# Side-chain replacements in a nanobody against a bacterial alpha/beta fold hydrolase

The starting design is a 112-residue nanobody that sits against helices and loops of a bacterial alpha/beta fold hydrolase, using all three CDRs and part of its framework. Nothing here is measured in a laboratory: structures and outcomes alike are computed predictions.

Target sequence: MSYAHINGIRLHYETEGHGPPLLFVAGLGQPAVAWDPALVQQMATQYQVITYDNRGTGLSDKPDEPYTIALFASDAVGLLDTLNIPRAHVFGVSMGGMIAQELGINAASRVASLTLGCTTPGGRNAVQAPPESLKMLEGRAGMTPEAAARDGWKLSFSDDFIRTHQAELEGHMRRGLTQVTPRFAYERHFQATLTLRVFKQLKEITAPTLVITGKDDILIPAANSEILAREIPGAELTLLDNAGHGFFISARERFVPVFQEFLTRHPL

Starting design: EVQLVESGGGLVQAGGSLRLSCVASGITDEYNAMAWYRQPPGNERDWVATIYVKMTFYADSVKGRFTVSRDNAKNTLYLQMNSLEPEDTATYYCWDYLSDIWGQGTLVTVSS

In silico complex, binder last:
Amino acid sequence: MSYAHINGIRLHYETEGHGPPLLFVAGLGQPAVAWDPALVQQMATQYQVITYDNRGTGLSDKPDEPYTIALFASDAVGLLDTLNIPRAHVFGVSMGGMIAQELGINAASRVASLTLGCTTPGGRNAVQAPPESLKMLEGRAGMTPEAAARDGWKLSFSDDFIRTHQAELEGHMRRGLTQVTPRFAYERHFQATLTLRVFKQLKEITAPTLVITGKDDILIPAANSEILAREIPGAELTLLDNAGHGFFISARERFVPVFQEFLTRHPL
Amino acid sequence: EVQLVESGGGLVQAGGSLRLSCVASGITDEYNAMAWYRQPPGNERDWVATIYVKMTFYADSVKGRFTVSRDNAKNTLYLQMNSLEPEDTATYYCWDYLSDIWGQGTLVTVSS
């Protein structure tokens, strides 16, 4: 159980494995404990995988203060400073991909490579979720944490995957339920996602970049990854067939080789 | 181009109520987020409330006292402020997410 004092708060983090540092940046409202252990273990065979609780989640402090993507990125830089890591590979999903974009632009000297998963540049240049997906989000505020987690499976996974992988999804849900994000912090996370304003600066990213998502993502449509890959110089794009927002769980066996191959080509 | 004009600010005694309006001169749609921010004297601008589709989000300091809503037919965002406290004194700004446009602000002063 490891803690760092960063930007006036305590952040909880864990490391696994040895080798070049690889920072995992979680999405909206997701504690580090919610990362798929199989993914972390697979990457830890070659990398020092660093996971941490963004402010407002997990075992980190949860101040009721303004959150922005820039603030989350500053927390990540502070964690690298605490660990004496001058540069790291960065993997971010969803909101974590927004944080990773910010890092690639405004903390470029700390970023060895970027892997941007199921994410968006935000703002007017982004592709919004279709109306039917947005309707799935309505009314969730009244659900218990467990009910909300189960309801959320349809936003991240196909019906077939949900039907055939119930035990795996239950395990993922139970880990997340050990550290439920308080509603006020979830609301601060949501508002933070609206603060990302990096589209015009994407061309300034010099770090090697992999943009990756599931083709079937109904929450952050894959067109957003196409935009990112087009705007970031030299970015590689991978669109995974039969995968959605949860591609790093449902398509892990296809994701990990692509991710490892990319990282191998871009040593620290 | 979206332009935003706030109104409804003024001087009110602690415990009182005000309703702020923000009229948009352009098409906004319910799938676009809109928000209220406030800037207390000598302090940074801070988030107050957001509406996105039919979902509403609030800073904890205003939850239960403030209500954000919008009337899409009138292109108007509202902030109903009840049980006002001196700490609510600020210039209140309307913000449109997709255009990243801010209004000019409306001053609310809550006297003790």

Numbering is sequential along each chain, and residues belong to the binder unless labelled as the target's. In CDR1, Y31 rests on target P131 and L134. In CDR2, Y52, V53, M55 and F57 cover target L134, L137, E138, E187 and F190, while T50 joins framework Y37 and W47 in hydrogen bonding to target Q191. In CDR3, W95 and Y97 lie against target L194, and D100 forms a salt bridge with target R197.

Each trial modifies the template, meaning the best design so far, and is compared with it.

## 1. Y52R and Y97L

This pair probably brings a large loss in predicted affinity. In the template, Y52 lies against target L134 and F190, and Y97 hydrogen bonds to the backbone of target G123. The variant cannot be placed reliably. Removing two aromatic rings and putting a charge beside a hydrophobic patch could both contribute.

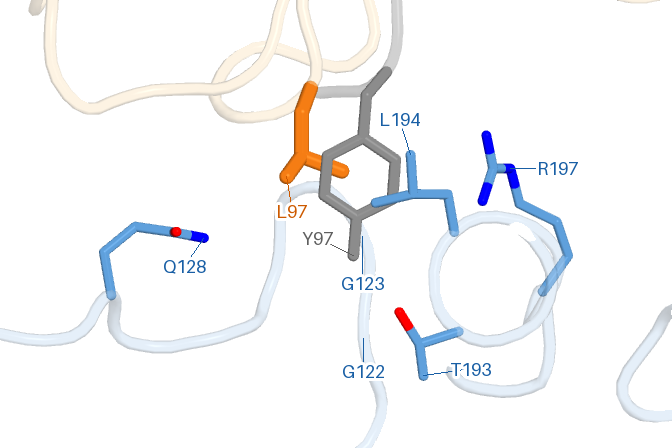
Y97L is shown near target G123, L194 and R197, with the old side chain gray, the new one orange and target residues blue. The close-ups each come from a single predicted structure, whose polar contacts are dashed; the discussion ignores those that don't recur across predictions.

## 2. K54Y

The binder bearing K54Y is predicted to underperform the template. This CDR2 lysine only grazes target E138, whereas tyrosine packs against it. Elsewhere, D60 gains a salt bridge with target R188, but other framework contacts with target P66, R188 and Q191 disappear. This mixed exchange does not clearly explain the decline.

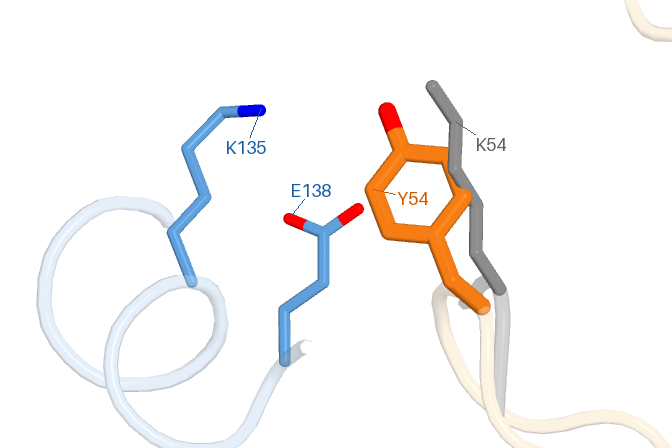
K54Y is shown beside target K135 and E138.

## 3. Y52H, K54N, F57I and Y97N

With these replacements, the binder is expected to hold the target about as firmly as before, and the template stays. H52 keeps target F190 but trades target L134 for target E138, I57 retains only target E187, and N54 remains marginal. N97 loses the tyrosine's hydrogen bond and most of its packing. New contacts, including M55 on target F190, may compensate.

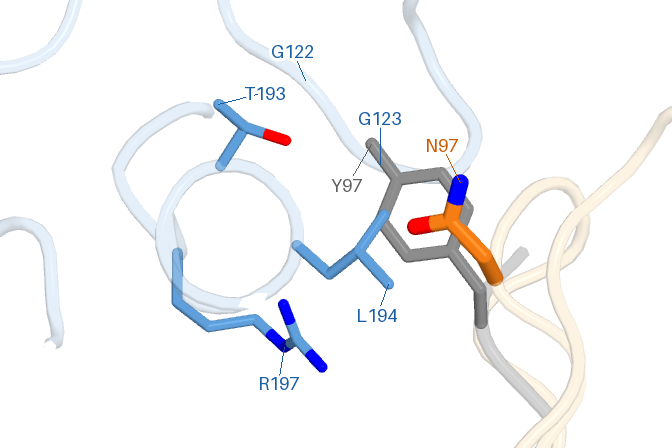
Y97N is shown with target G123, L194 and R197.

## 4. Y97L

When Y97L alone is introduced into the template, modelled binding declines sharply. Tyrosine packs against target G123, L194 and R197 and hydrogen bonds to the target backbone, while leucine scarcely reaches this surface. The replacement could account for much of trial 1. Asparagine loses similar contacts in trial 3 without a net penalty, so either its companions compensate or a polar side chain is better tolerated here.

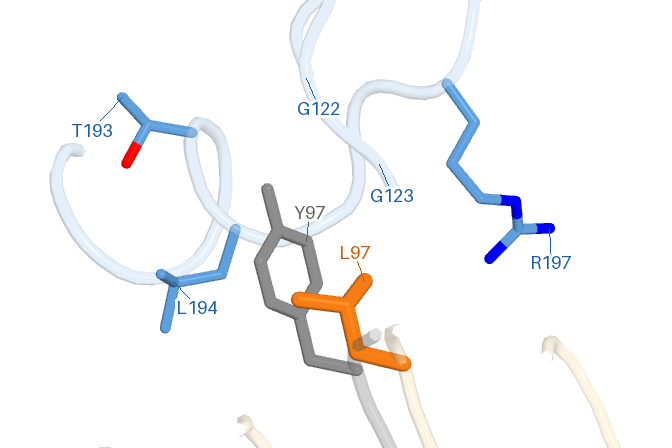
Y97L is shown among target G123, T193, L194 and R197.

## 5. F57I

With the template as the baseline, F57I raises predicted affinity and is carried forward. Isoleucine keeps the phenylalanine's contacts with target E187 and F190 and adds target Q191. The pose shifts: M55 reaches target F190 and Y31 hydrogen bonds to target E138, although Y37 loses its bond to target Q191. The smaller, branched side chain may let CDR2 settle more comfortably against the helix.

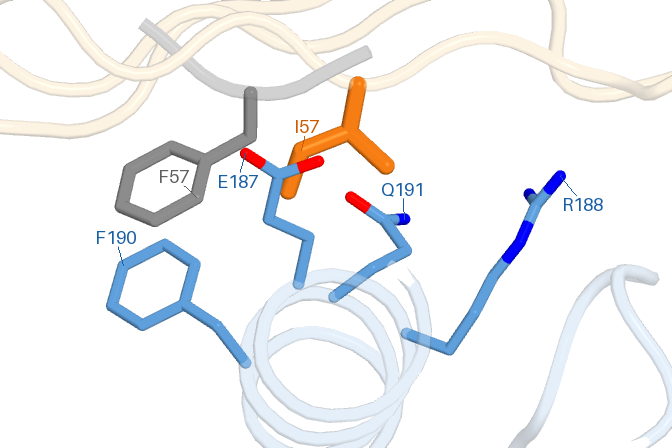
F57I is shown against target E187, R188, F190 and Q191.

## 6. A33V

For A33V, the computed call is worse. Both alanine and valine at this CDR1 position touch target L194, so the extra bulk finds no new partner. Some contacts form elsewhere, but W47 leaves target P66 and K63 loses its salt bridge with target D64. Valine may disturb how the binder sits.

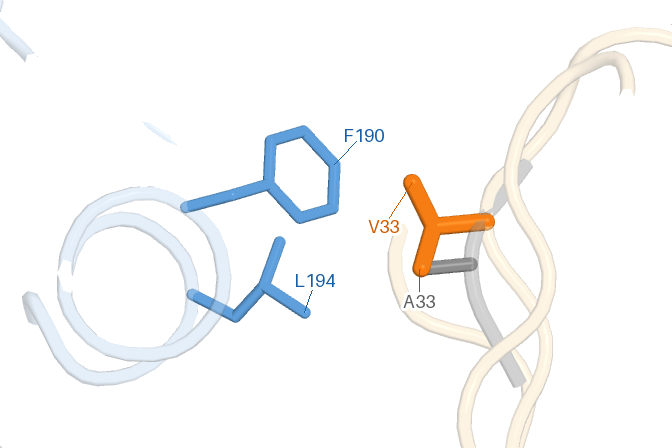
A33V is shown beside target F190 and L194.

## 7. S99L

S99L reads as a probable loss in predicted affinity. The CDR3 serine only brushes target R124, whereas L99 hydrogen bonds to it through the binder's backbone. The leucine side chain gains no packing, and the contacts do not explain the loss.

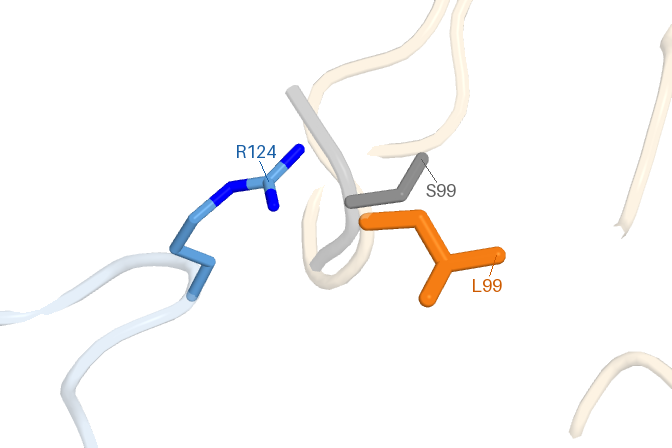
S99L is shown next to target R124.

## 8. Y31I, A33Y, L98R and S99T

The binder bearing this set is predicted to fall far below the template. Beforehand, Y31 contacts target Q128, L134, K135 and E138, A33 touches target L194, and L98 shares a backbone hydrogen bond with target R124, which S99 grazes. Afterwards, no dependable binding orientation emerges. Crowding at position 33 and repulsion between R98 and target R124 are possible causes, but neither is isolated.

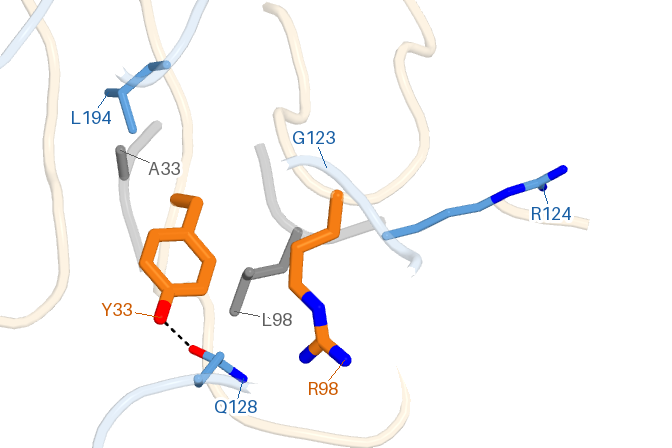
L98R and A33Y are shown with target G123, R124, Q128 and L194.

## 9. T28I, E30Q, Y52F and L98N

With these replacements, the binder is expected to hold the target more firmly, and all four enter the template. Where Y52 touches only target F190, F52 also reaches target L134 and L137, a hydrophobic patch that may suit a ring without a hydroxyl. E30Q removes a negative charge near target E138, plausibly easing repulsion. N98 exchanges the backbone bond with target R124 for packing against target Q128. Position 28 makes no lasting contact either way. Credit cannot be assigned to any single replacement.

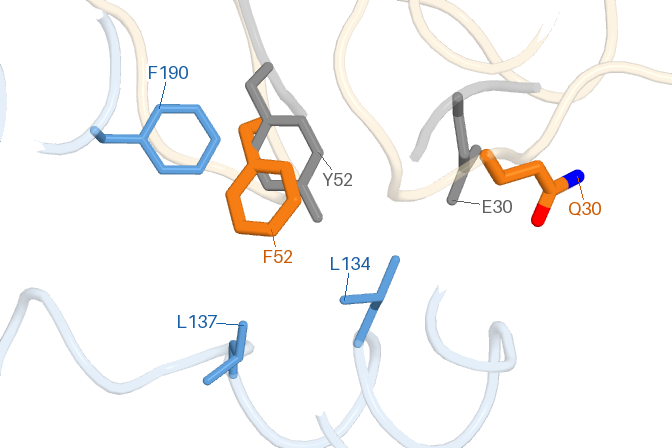
Y52F and E30Q are shown with target L134, L137 and F190.

## 10. M34R

When M34R is introduced, modelled binding holds steady, and the replacement is not retained. Neither methionine nor arginine at this CDR1 position maintains contact with the target, which probably explains why the added charge matters little.

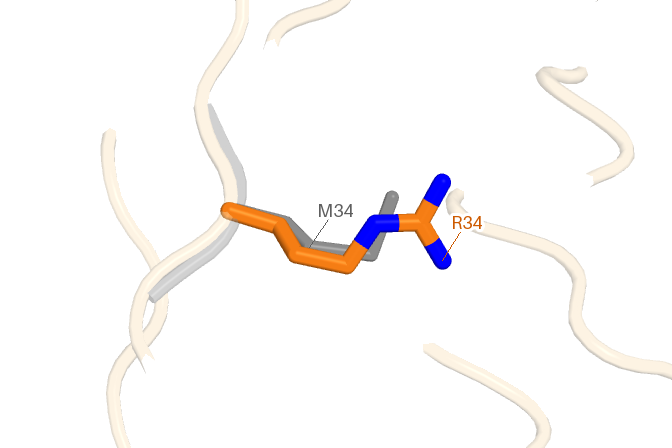
M34R is shown with no target residue close enough to draw.

## 11. D29S

D29S keeps predicted affinity at about the template's level and is not adopted. The CDR1 aspartate skims target A129, P131 and L134, while serine makes no steady contact. Nearby hydrogen bonds to target K135 and Q128 give way to bonds from Q30 and Y31 to target E138, apparently an even trade.

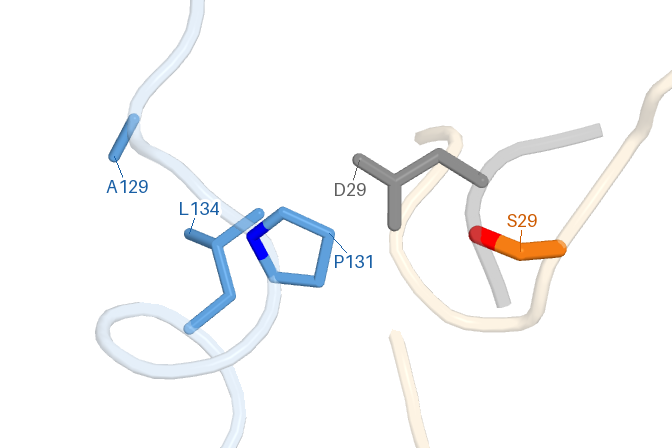
D29S is shown near target A129, P131 and L134.

## 12. Y31F, T50Q, T56A and W95K

The computed call for this group is far worse. In the template, Y31 hydrogen bonds to target K135 and T50 to target Q191, while T56 and W95 touch the target only lightly. The variant's placement is too uncertain to assign contacts. Disrupted hydrogen bonds could be responsible, as could a lysine near target R197.

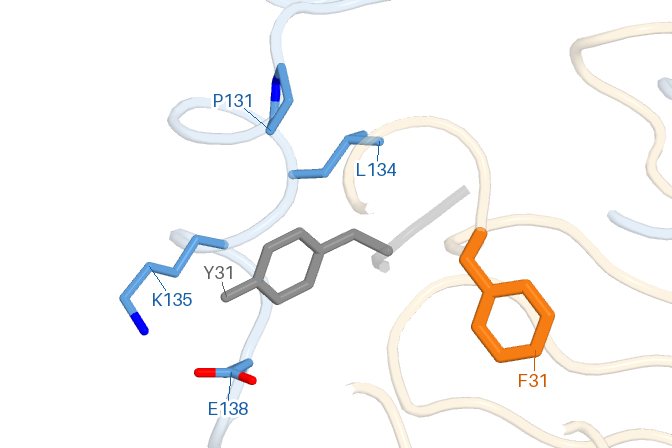
Y31F is shown near target P131, L134, K135 and E138, with the variant laid onto the template's pose.

## 13. Y31E

Y31E probably costs predicted affinity. Tyrosine spreads across target P131, L134, K135 and E138, but glutamate packs only against target L134 and loses the hydrogen bond to target K135. It also places a negative charge near target E138. Reduced coverage and repulsion likely outweigh new CDR3 hydrogen bonds to target Q128 and R124.

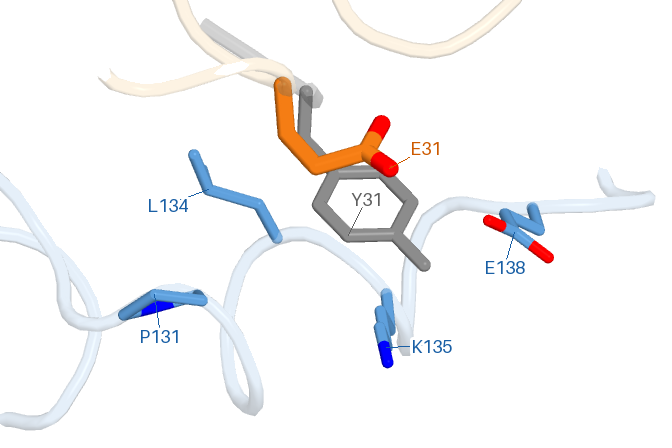
Y31E is shown against target P131, L134, K135 and E138.

## 14. Y31W and T56D

The binder bearing this pair is predicted to trail the template. W31 keeps target P131 and L134 but loses target K135 and E138, suggesting that a larger ring does not reproduce the tyrosine's fit. D56, like threonine, only grazes target E187, although its charge may be unfavorable there. The two effects are not separated.

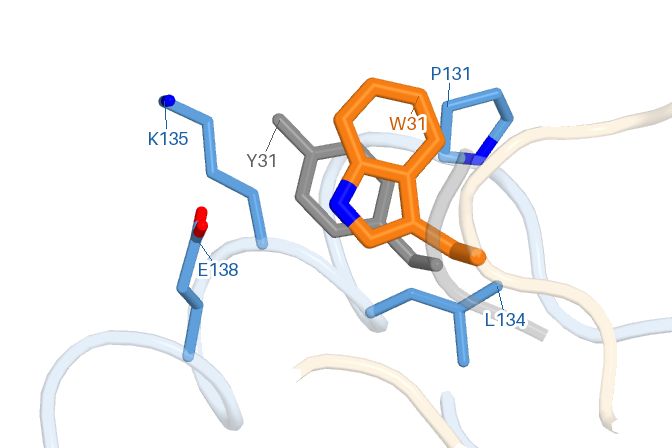
Y31W is shown beside target P131, L134, K135 and E138.

## 15. D29N, N32S, A33W and T56I

With these replacements, the binder is expected to hold the target far less firmly. S32 loses the asparagine's hydrogen bond to target Q128 and its packing against target L134, and positions 29 and 56 lose their faint contacts. W33 touches target F190 as well as target L194, but its bulk may displace its neighbors. Any of these changes could contribute.

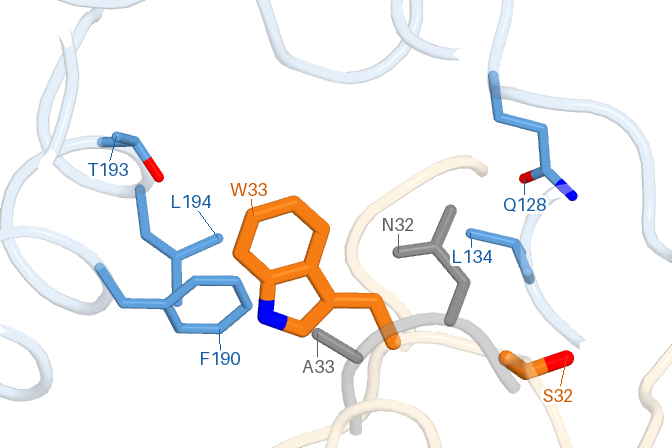
A33W and N32S are shown with target Q128, L134, F190 and L194.

## 16. V53L and T56R

Relative to the template, this pair raises predicted affinity, and both replacements are kept. V53 contacts target L134, L137 and E138, whereas L53 retains only the last. R56 still only grazes target E187, though their opposite charges may attract. Elsewhere, W47, M55 and I57 gain packing against target P66, E187 and Q191, respectively, while Y31 loses some contacts. The benefit may come from this resettling, and neither replacement is tested alone.

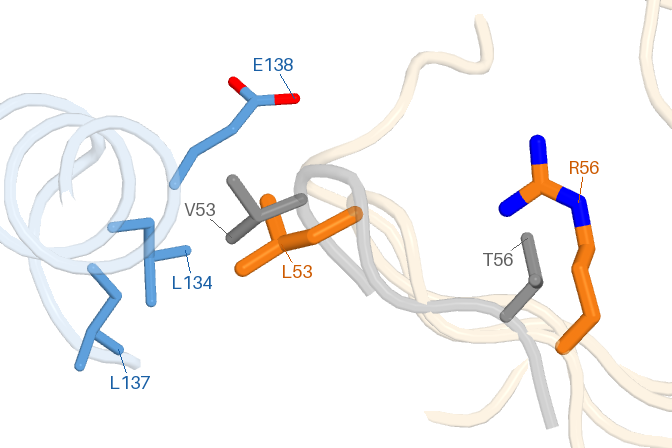
V53L and T56R are shown with target L134, L137 and E138.

## The resulting design and what the target favors

The best design comes from trial 16. It carries T28I, E30Q, Y52F, V53L, T56R, F57I and L98N, has a confidently modelled interface, and is predicted to bind far better than the starting design.

Final design: EVQLVESGGGLVQAGGSLRLSCVASGIIDQYNAMAWYRQPPGNERDWVATIFLKMRIYADSVKGRFTVSRDNAKNTLYLQMNSLEPEDTATYYCWDYNSDIWGQGTLVTVSS

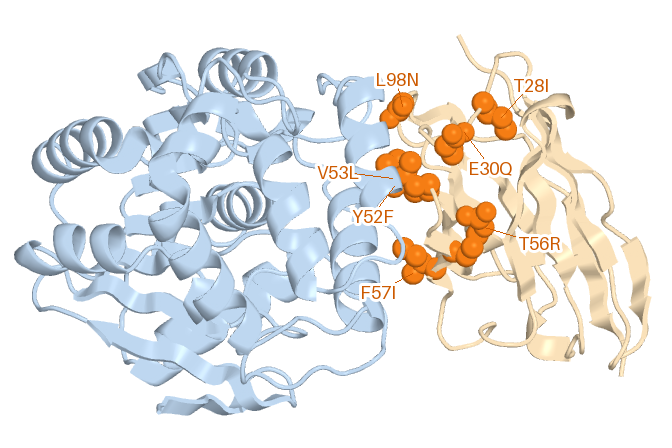
The whole final complex is shown with the target pale blue, the binder pale orange and side chains that differ from the start as orange spheres.

The predictions favor a largely hydrophobic CDR2 face against the target helices, with F52 on target L134 and F190, and M55 and a compact, branched I57 along target E187, F190 and Q191. Only F57I is shown to help on its own. In CDR1, they favor tyrosine at position 31 against target L134 and K135, and a small residue at position 33. In CDR3, they favor keeping Y97 against target G123 and L194.

Polar contacts complete the modelled interface: T50 hydrogen bonds to target Q191, while D60, K63 and D100 form salt bridges with target R188, D64 and R197, respectively. None of these is tested in isolation.

The predictions argue against leucine at position 97 or 99, tyrosine at position 54, added bulk at position 33 and, more tentatively, acidic side chains near target E138. Overall, they favor side chains that fit the existing surface over ones that simply add size or contacts.